# Working through a nanobody interface on RecX

A tryptophan sat in the middle of the modelled binding site, on a helical face of the regulatory protein RecX from Cannabaceae, with other nonpolar side chains beside it and charged ones around the rim. The binder was a 120-residue nanobody. Every effect described here comes from a computer's assessment of a predicted complex, so neither structures nor outcomes were measured.

Target sequence: MENLINIKESSHGLSKLSMDRLFVQASKQWLRSRDAPKETRKTRIIRWLHYRGFSWDVISSIVKRLESSDPT

Starting nanobody: QVQLQESGGGLVQPGGSLRLSCTASESILFIPAIGWYRQISGKERELVARIETLSGSIDYSDSVKGRFTITRDNTKNTVYLQMNSLKRGDTAVYYCNARASRGRYSYDIWGQGTQVTVSS

A model of the two together, with the target as the first chain:
């Protein structure tokens, strides 16, 4: 069973470790949408991260990292 | 840093149409809100139309409602303003605007502007 530890962004942003942990969580969400068009997949991740309270800096970093790890 | 480039302005007769384009140097999916403002000579810059990225909510000024339509194409990083039934009072410099974020701060990014002139 997946560990449900919540990651929270402080006023100073996220540590590298927290960013890596967030990327792992986002990768799981990304895989669940693998049959959808890429723009739809990105929008879902953006909404999910925004709902969790992450800044647009964090959101863009995660989505760009997901794209570079899955260029198809 | 995101850069915005407008095009499509020009001279048109009353009742005519124009389509403005605004292309961003980066994906518009990462821009919380993007749209169009205008500056009529002698007046302050005013909202024309704006799309919020997550909600898809669109806000039009009352003066253009029903005549102007804002749309976006995420694959081209472009936002369009279709301007129909143009009136002399629509003569202005039209600016693309992105409401961006850096950390906890919001700030505006502006294009250079494109002149729209409605004259017979």
């Amino acid at each position: 069973m997946e560990n449900l530890i919540n990651i929270k962004e402080s006023s100073h942003g996220l540590s590298k470790l927290s960013m890596d942990r967030l990327f792992v969580q986002a990768s799981k969400q990304w895989l669940r949408s693998r049959d959808a068009p890429k723009e739809t997949r990105k929008t879902r991740i953006i909404r999910w991260l925004h709902y969790r309270g992450f800044s647009w800096d964090v959101i863009s970093s995660i989505v760009k990292r997901l794209e570079s790890s899955d260029p198809t | 840093q995101v850069q915005l480039q407008e095009s499509g302005g020009g001279l048109v007769q009353p009742g005519g149409s124009l389509r403005l384009s605004c292309t961003a140097s980066e994906s518009i999916l990462f821009i919380p809100a993007i749209g169009w403002y205008r500056q009529i000579s002698g007046k302050e810059r005013e909202l024309v139309a704006r799309i919020e990225t997550l909600s898809g909510s669109i806000d039009y000024s009352d003066s253009v409602k029903g005549r102007f339509t804002i749309t976006r194409d995420n694959t081209k990083n472009t936002v369009y303003l279709q301007m129909n039934s143009l009136k002399r009072g629509d003569t202005a410099v039209y600016y693309c605007n992105a409401r961006a974020s850096r950390g906890r701060y919001s700030y505006d990014i502006w294009g250079q502007g494109t002149q729209v002139t409605v004259s017979s």

Numbering runs sequentially along each chain, with no antibody scheme. At the start, the binder's CDR1 lay across the target's Ile46 and Val63, CDR2 met Arg47 and His50, and all three CDRs touched that tryptophan, Trp56. Each step made two replacements in the working design, the best nanobody so far.

## Step 1: leucine 29 to histidine, glycine 103 to glutamate

Leu29 in CDR1 rested on the target's Lys42 and Ile46, while Gly103 in CDR3 made a backbone hydrogen bond to its Asp57. Carrying both replacements, the modelled complex appeared about as stable as the starting one, which remained the working design.

His29 added a hydrogen bond to the target's Glu39 and contact with Thr43, and Glu103 kept the backbone bond. An acid near Asp57 may have cancelled any benefit.

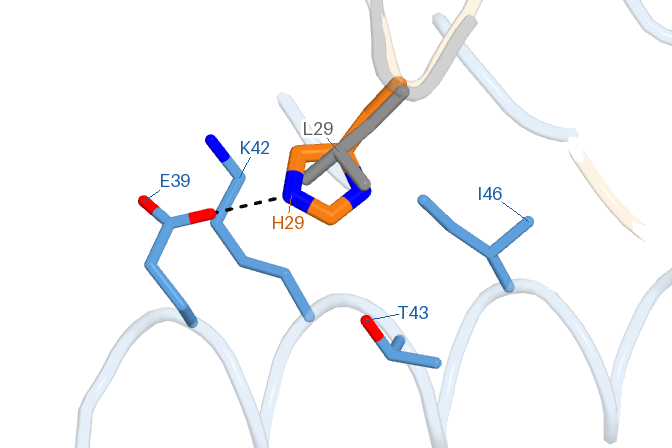
Leucine 29 to histidine, with the old side chain gray, the new one orange, and target Glu39, Lys42, Thr43 and Ile46 blue. Only one of the repeated predictions is pictured each time, with dashes for its possible hydrogen bonds; the discussion ignores those that don't recur across predictions.

## Step 2: phenylalanine 30 to tyrosine, leucine 54 to aspartate

Phe30 covered the target's Ile46, Ser60, Val63 and Lys64. Leu54 in CDR2 lay against Ile46, Arg47, His50 and Trp56, with a backbone hydrogen bond to Arg47. Predicted affinity fell sharply.

No reliable binding geometry emerged. Both replacements put polar groups on largely nonpolar surface, where shedding water would probably be costly.

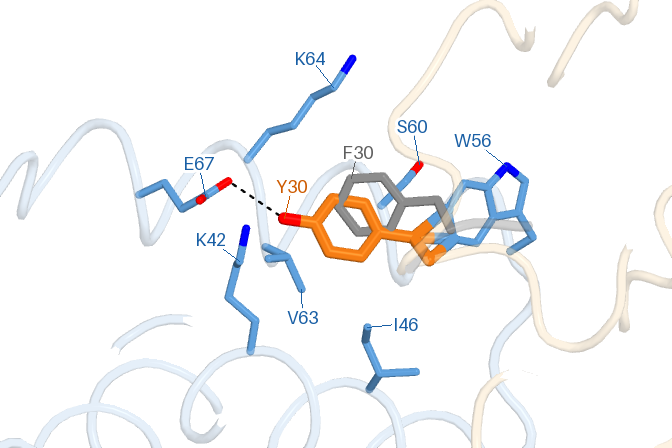
Phenylalanine 30 to tyrosine, near target Ile46, Ser60, Val63 and Lys64.

## Step 3: proline 32 to alanine, glycine 103 to glutamine

Pro32 leaned on the target's Trp56, and Gly103 bonded to Asp57. Checked in silico, the pair looked like a major downgrade.

The nanobody could not be placed with confidence. Since position 103 had accepted glutamate in step 1, I would suspect the loss of proline's rigid ring.

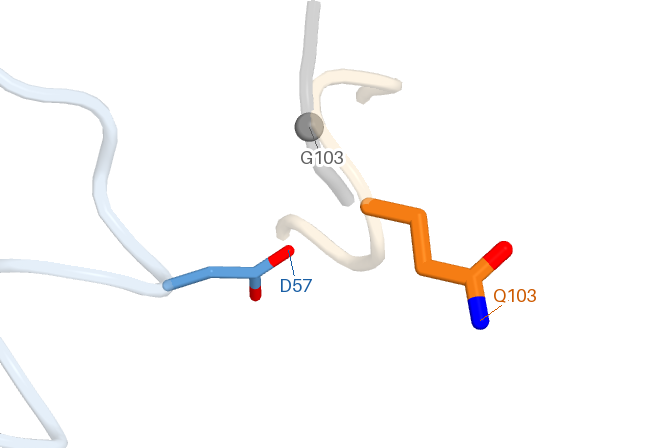
Glycine 103 to glutamine, beside target Asp57.

## Step 4: leucine 29 to histidine, leucine 54 to isoleucine

Leu29 touched the target's Lys42 and Ile46, and Leu54 occupied the patch between Ile46, Arg47, His50 and Trp56. With these replacements, the predicted complex appeared far more stable, and this became the working design.

His29 again reached Glu39 and Thr43. Ile54 kept leucine's partners, and the binder's neighbouring Thr53 now met Trp56. Isoleucine branches closer to the backbone, which may have seated the loop better, though neither replacement was tested alone.

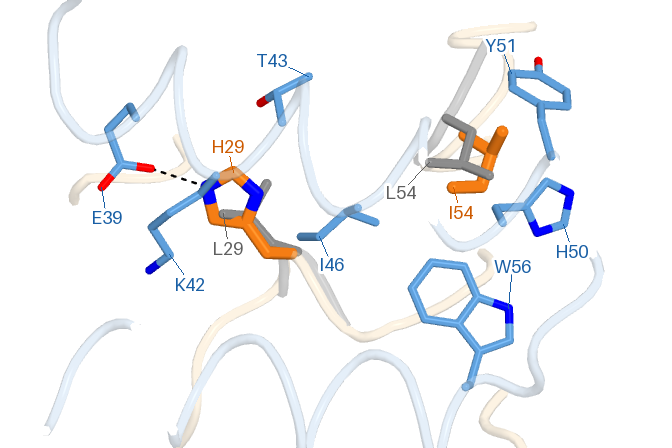
Leucine 54 to isoleucine and leucine 29 to histidine, with target Glu39, Lys42, Ile46, His50 and Trp56.

## Step 5: isoleucine 54 to valine, arginine 104 to alanine

Ile54 sat on that same patch, and Arg104 in CDR3 touched the target's Ser11. Predicted affinity was essentially neither gained nor lost, so the working design stood.

Val54 kept the bond to Arg47 and traded Ile46 for Tyr51, while Ala104 made no lasting contact. Valine shares isoleucine's early branch, which may explain the tolerance, and the Ser11 contact seemed dispensable.

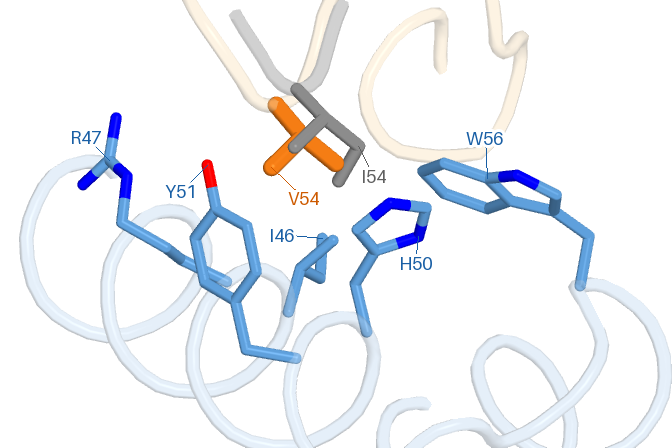
Isoleucine 54 to valine, among target Ile46, Arg47, His50, Tyr51 and Trp56.

## Step 6: isoleucine 54 to glutamate, arginine 102 to lysine

Ile54 lay against the target's Ile46 and Trp56, whereas Arg102 only grazed Asp57. In silico, this looked like a much poorer binder.

The model found no convincing arrangement. Lysine preserved the charge at 102, so an acid on the nonpolar patch was the likelier problem, even with the target's Arg47 nearby.

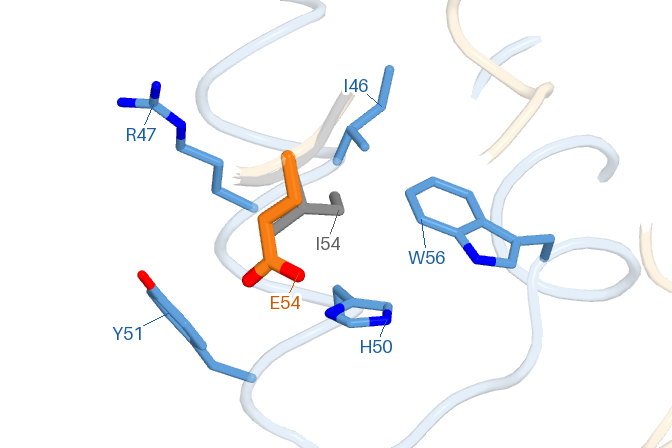
Isoleucine 54 to glutamate, near target Ile46, Arg47, His50 and Trp56.

## Step 7: serine 27 to arginine, phenylalanine 30 to tryptophan

Ser27 brushed the target's Lys42, and Phe30 spanned Ile46 to Lys64. Carrying the two larger residues, the modelled complex appeared far less stable.

Its geometry was too uncertain to read. Arginine could have repelled Lys42, and tryptophan may have been too bulky.

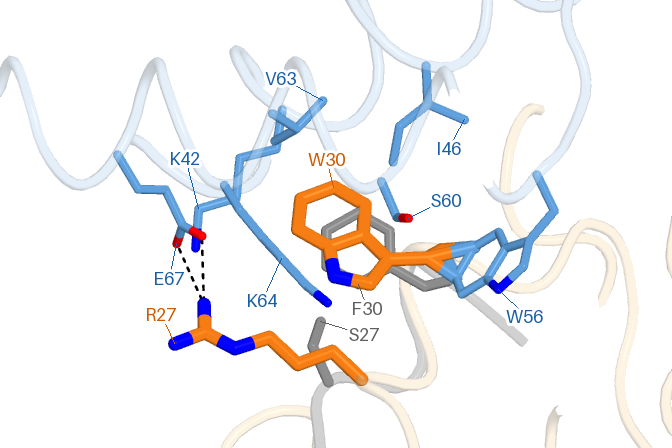
Phenylalanine 30 to tryptophan and serine 27 to arginine, with target Lys42, Ile46, Val63 and Lys64.

## Step 8: isoleucine 54 to leucine, arginine 104 to glutamate

Ile54 contacted the target's Ile46, Arg47, His50 and Trp56, and Arg104 reached Ser11. As a result of these replacements, much predicted affinity was lost.

Leu54 kept the backbone bond but packed only against His50 and Trp56, and the binder's Thr53 left Trp56. Glu104 scarcely reached Ser11. Looser packing was a plausible cause, although the charge reversal could have contributed.

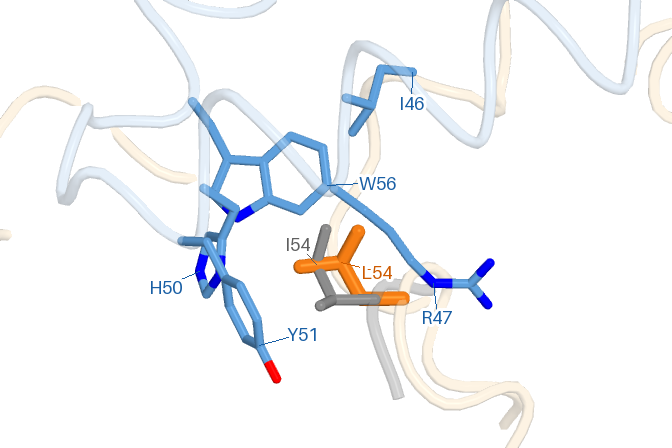
Isoleucine 54 to leucine, with target Ile46, Arg47, His50 and Trp56.

## Step 9: isoleucine 54 to leucine, serine 101 to proline

Ile54 and Ser101 both touched the target's Trp56. The computational check pointed to a large downgrade.

No dependable pose came out. Besides leucine's different shape, proline might have bent CDR3 away from the tryptophan.

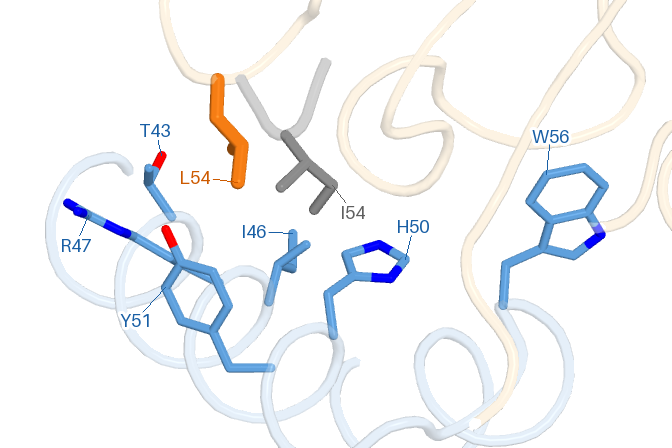
Isoleucine 54 to leucine, shown with target Thr43, Ile46, His50 and Trp56.

## Step 10: isoleucine 54 to arginine, arginine 104 to lysine

Ile54 was bonded through its backbone to the target's Arg47, and Arg104 lay on Ser11. With both replaced, the predicted complex appeared much less stable.

Its contacts could not be assigned confidently. The change at 104 was conservative, so a long, positive side chain beside Arg47 seemed the likelier cause.

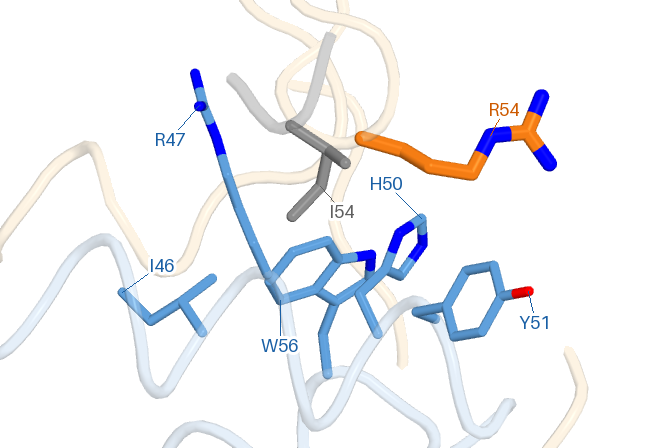
Isoleucine 54 to arginine, near target Arg47, His50 and Trp56.

## Step 11: isoleucine 54 to leucine, arginine 104 to serine

Again, Ile54 started on the patch around the target's Trp56 and Arg104 on Ser11. Expected affinity dropped steeply.

Leu54 retained Arg47, His50 and Trp56 but missed Ile46, and Ser104 had no stable partner. Step 5 had lost both the Ile46 and Ser11 contacts harmlessly, so leucine's shape probably mattered more than either.

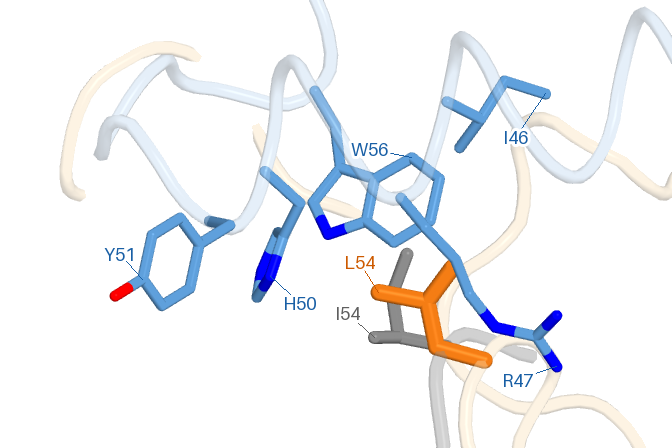
Isoleucine 54 to leucine, beside target Ile46, Arg47, Tyr51 and Trp56.

## Step 12: serine 27 to aspartate, arginine 102 to histidine

Ser27 and Arg102 made only glancing contact with the target's Lys42 and Asp57, respectively. Checked in silico, the pair looked like an upgrade and became the working design.

Asp27 formed a salt bridge with Lys42, despite lying near the target's like-charged Glu67, while His102 stayed marginal. The binder's Phe30 gained Ile59, His29 shifted its packing from Thr43 to Glu39, and framework Asn74 hydrogen-bonded to Glu39 as Thr75 let go. The salt bridge was a plausible driver, but was not isolated.

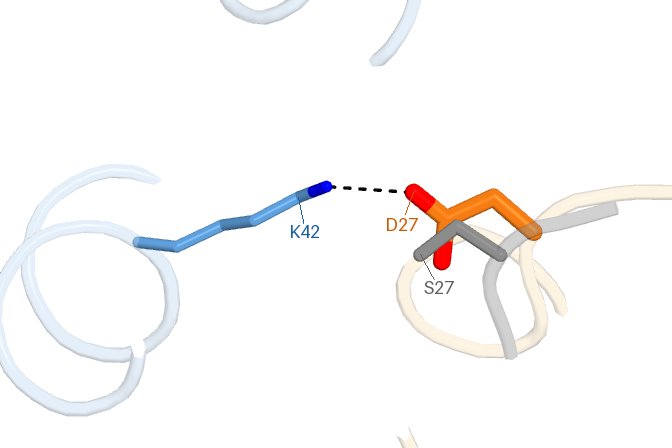
Serine 27 to aspartate, beside target Lys42.

## Step 13: phenylalanine 30 to tryptophan, glycine 103 to serine

Phe30 now touched the target's Ile46, Trp56, Ile59, Ser60, Val63 and Lys64, and Gly103 still bonded to Asp57. Carrying these replacements, the modelled complex appeared far less stable.

As in step 7, no trustworthy pose emerged with tryptophan at 30. That suggested crowding, though serine could also have disturbed CDR3.

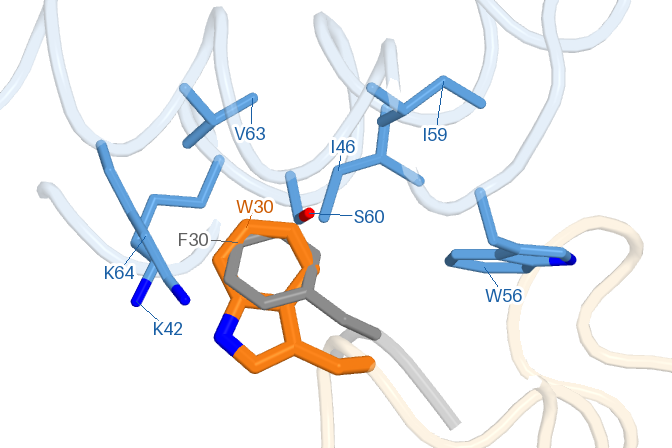
Phenylalanine 30 to tryptophan, among target Ile46, Trp56, Ile59, Val63 and Lys64.

## Step 14: histidine 29 to lysine, phenylalanine 30 to serine

His29 hydrogen-bonded to the target's Glu39 and lay against Lys42 and Ile46, while Phe30 covered the adjoining nonpolar surface. Predicted affinity fell a long way.

The binding mode became uncertain. Serine probably left that surface uncovered, and lysine brought a positive charge close to Lys42.

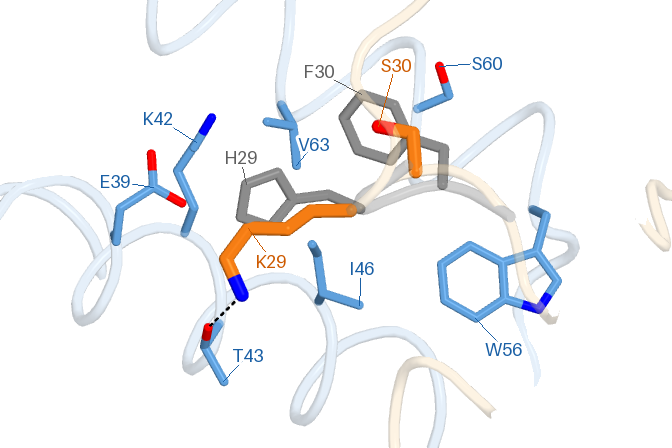
Histidine 29 to lysine and phenylalanine 30 to serine, with target Glu39, Lys42, Ile46 and Val63.

## Step 15: aspartate 27 to serine, histidine 29 to leucine

Asp27 paired with the target's Lys42, and His29 with Glu39. In silico, restoring the starting residues looked like a severe downgrade.

Ser27 had no steady partner, and Leu29 kept only Lys42 and Ile46. The binder's Phe30 lost Ile59, and Thr75 took over from Asn74 at Glu39. Ile54 was still present, so it apparently needed support from CDR1's polar contacts.

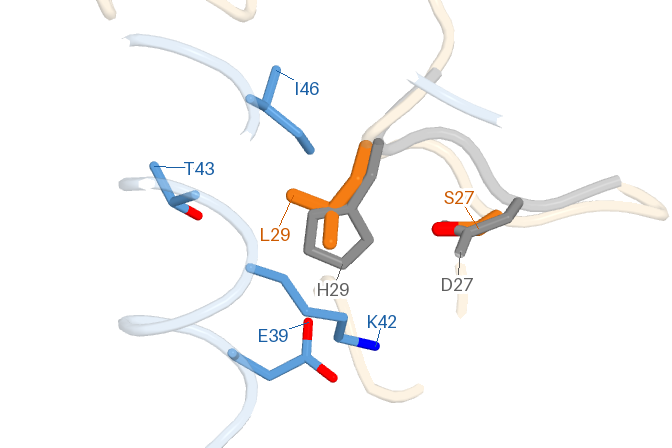
Histidine 29 to leucine and aspartate 27 to serine, near target Glu39, Lys42, Thr43 and Ile46.

## Step 16: aspartate 27 to tryptophan, histidine 29 to glycine

Asp27 and His29 held the target's Lys42 and Glu39. With these replacements, the predicted complex appeared much less stable.

Trp27 took over histidine's partners, including the hydrogen bond, while Gly29 just brushed Ile46 and Trp56. The binder's Glu26 regained its original salt bridge to Lys64, but Phe30 lost Ile59. These new contacts apparently could not make up for the Lys42 salt bridge and a side chain at 29.

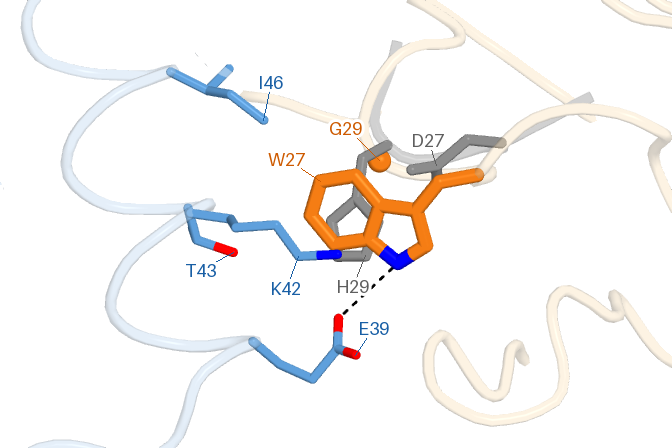
Histidine 29 to glycine and aspartate 27 to tryptophan, with target Glu39, Lys42, Thr43 and Ile46.

## Step 17: isoleucine 54 to histidine, serine 55 to threonine

Ile54 by now touched the target's Tyr51 as well as Ile46, Arg47, His50 and Trp56, and the binder's Ser55 grazed Arg47. A great deal of predicted affinity was lost.

His54 kept the backbone bond but packed only against His50 and Trp56. Thr55 remained peripheral, and the binder's Ser101 left Trp56. A flat, polar ring probably filled the patch poorly.

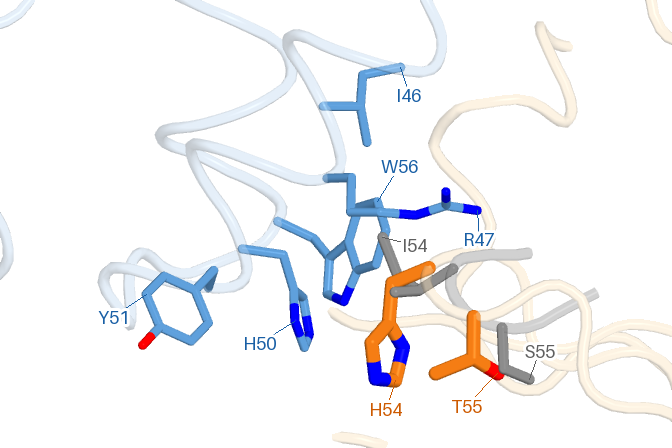
Isoleucine 54 to histidine and serine 55 to threonine, near target Ile46, Arg47, His50 and Trp56.

## Step 18: phenylalanine 30 to tyrosine, arginine 104 to phenylalanine

Phe30 reached from the target's Ile46 and Trp56 to Lys64, and Arg104 touched Ser11. Checked in silico, this looked like a downgrade.

Tyr30 kept every partner except Trp56, which the binder's Ser101 also lost. Phe104 settled against the target's Glu9 and Ser55. Either replacement could have loosened the hold on the tryptophan.

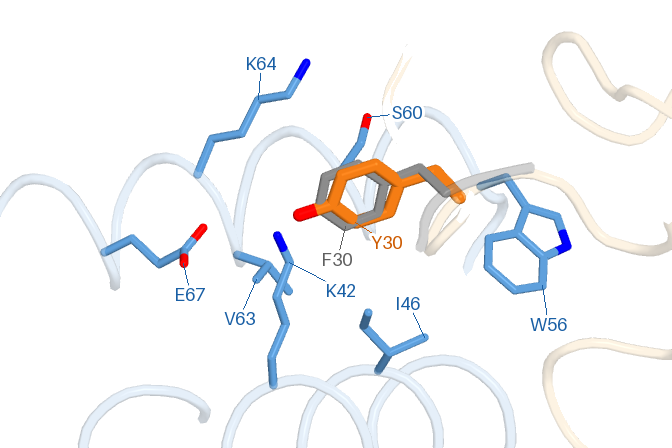
Phenylalanine 30 to tyrosine, among target Ile46, Trp56, Ser60, Val63 and Lys64.

## Step 19: isoleucine 54 to phenylalanine, serine 101 to glycine

Ile54 and Ser101 both rested on the target's Trp56. Carrying the replacements, the modelled complex appeared far less stable.

No credible pose remained to inspect. Phenylalanine may have been too large, and glycine may have made CDR3 too flexible.

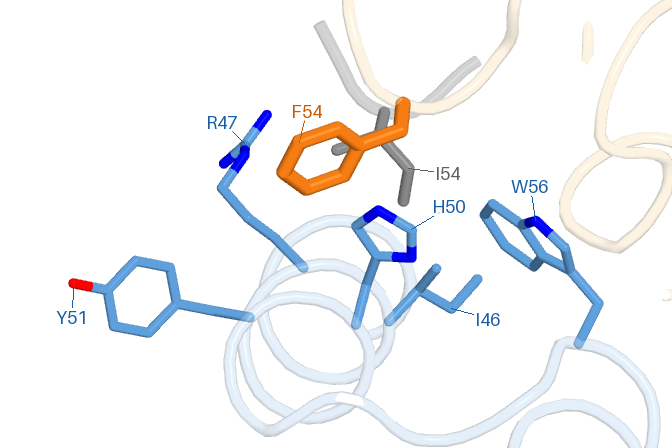
Isoleucine 54 to phenylalanine, near target Ile46, His50, Tyr51 and Trp56.

## The final design and what RecX wants

The best design came from step 12 and carried serine 27 to aspartate, leucine 29 to histidine, leucine 54 to isoleucine and arginine 102 to histidine. Its interface was modelled confidently, and it was predicted to bind far better than the start.

Final nanobody: QVQLQESGGGLVQPGGSLRLSCTASEDIHFIPAIGWYRQISGKERELVARIETISGSIDYSDSVKGRFTITRDNTKNTVYLQMNSLKRGDTAVYYCNARASHGRYSYDIWGQGTQVTVSS

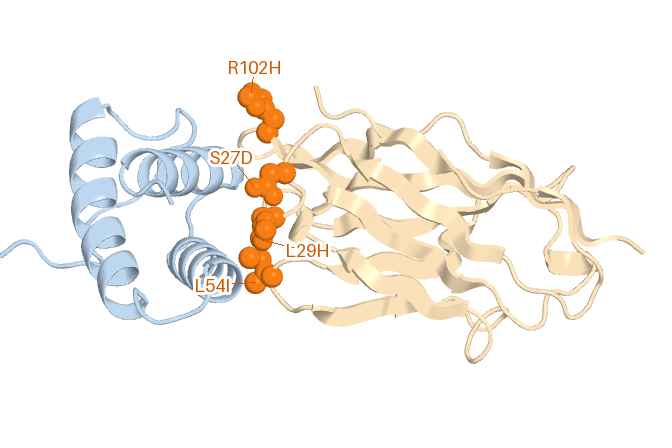
The whole final complex, with the target pale blue, the binder pale orange and side chains that differ from the start as orange spheres.

The predictions favored a closely fitted nonpolar centre on the target's Ile46 and Trp56. Binder position 54 did best with isoleucine or valine, both compact and branched near the backbone, and position 30 with phenylalanine. Pro32, Ser101 and Gly103's backbone bond to Asp57 seemed worth keeping, whereas Arg104 looked less important.

At the rim, the predictions favored aspartate at binder position 27, facing the target's Lys42, and histidine at 29, bonding to Glu39. With the caveat that every replacement came paired with another, they argued against leucine, charges or rings at 54, against larger or more polar residues at 30, and against positive charge facing Lys42.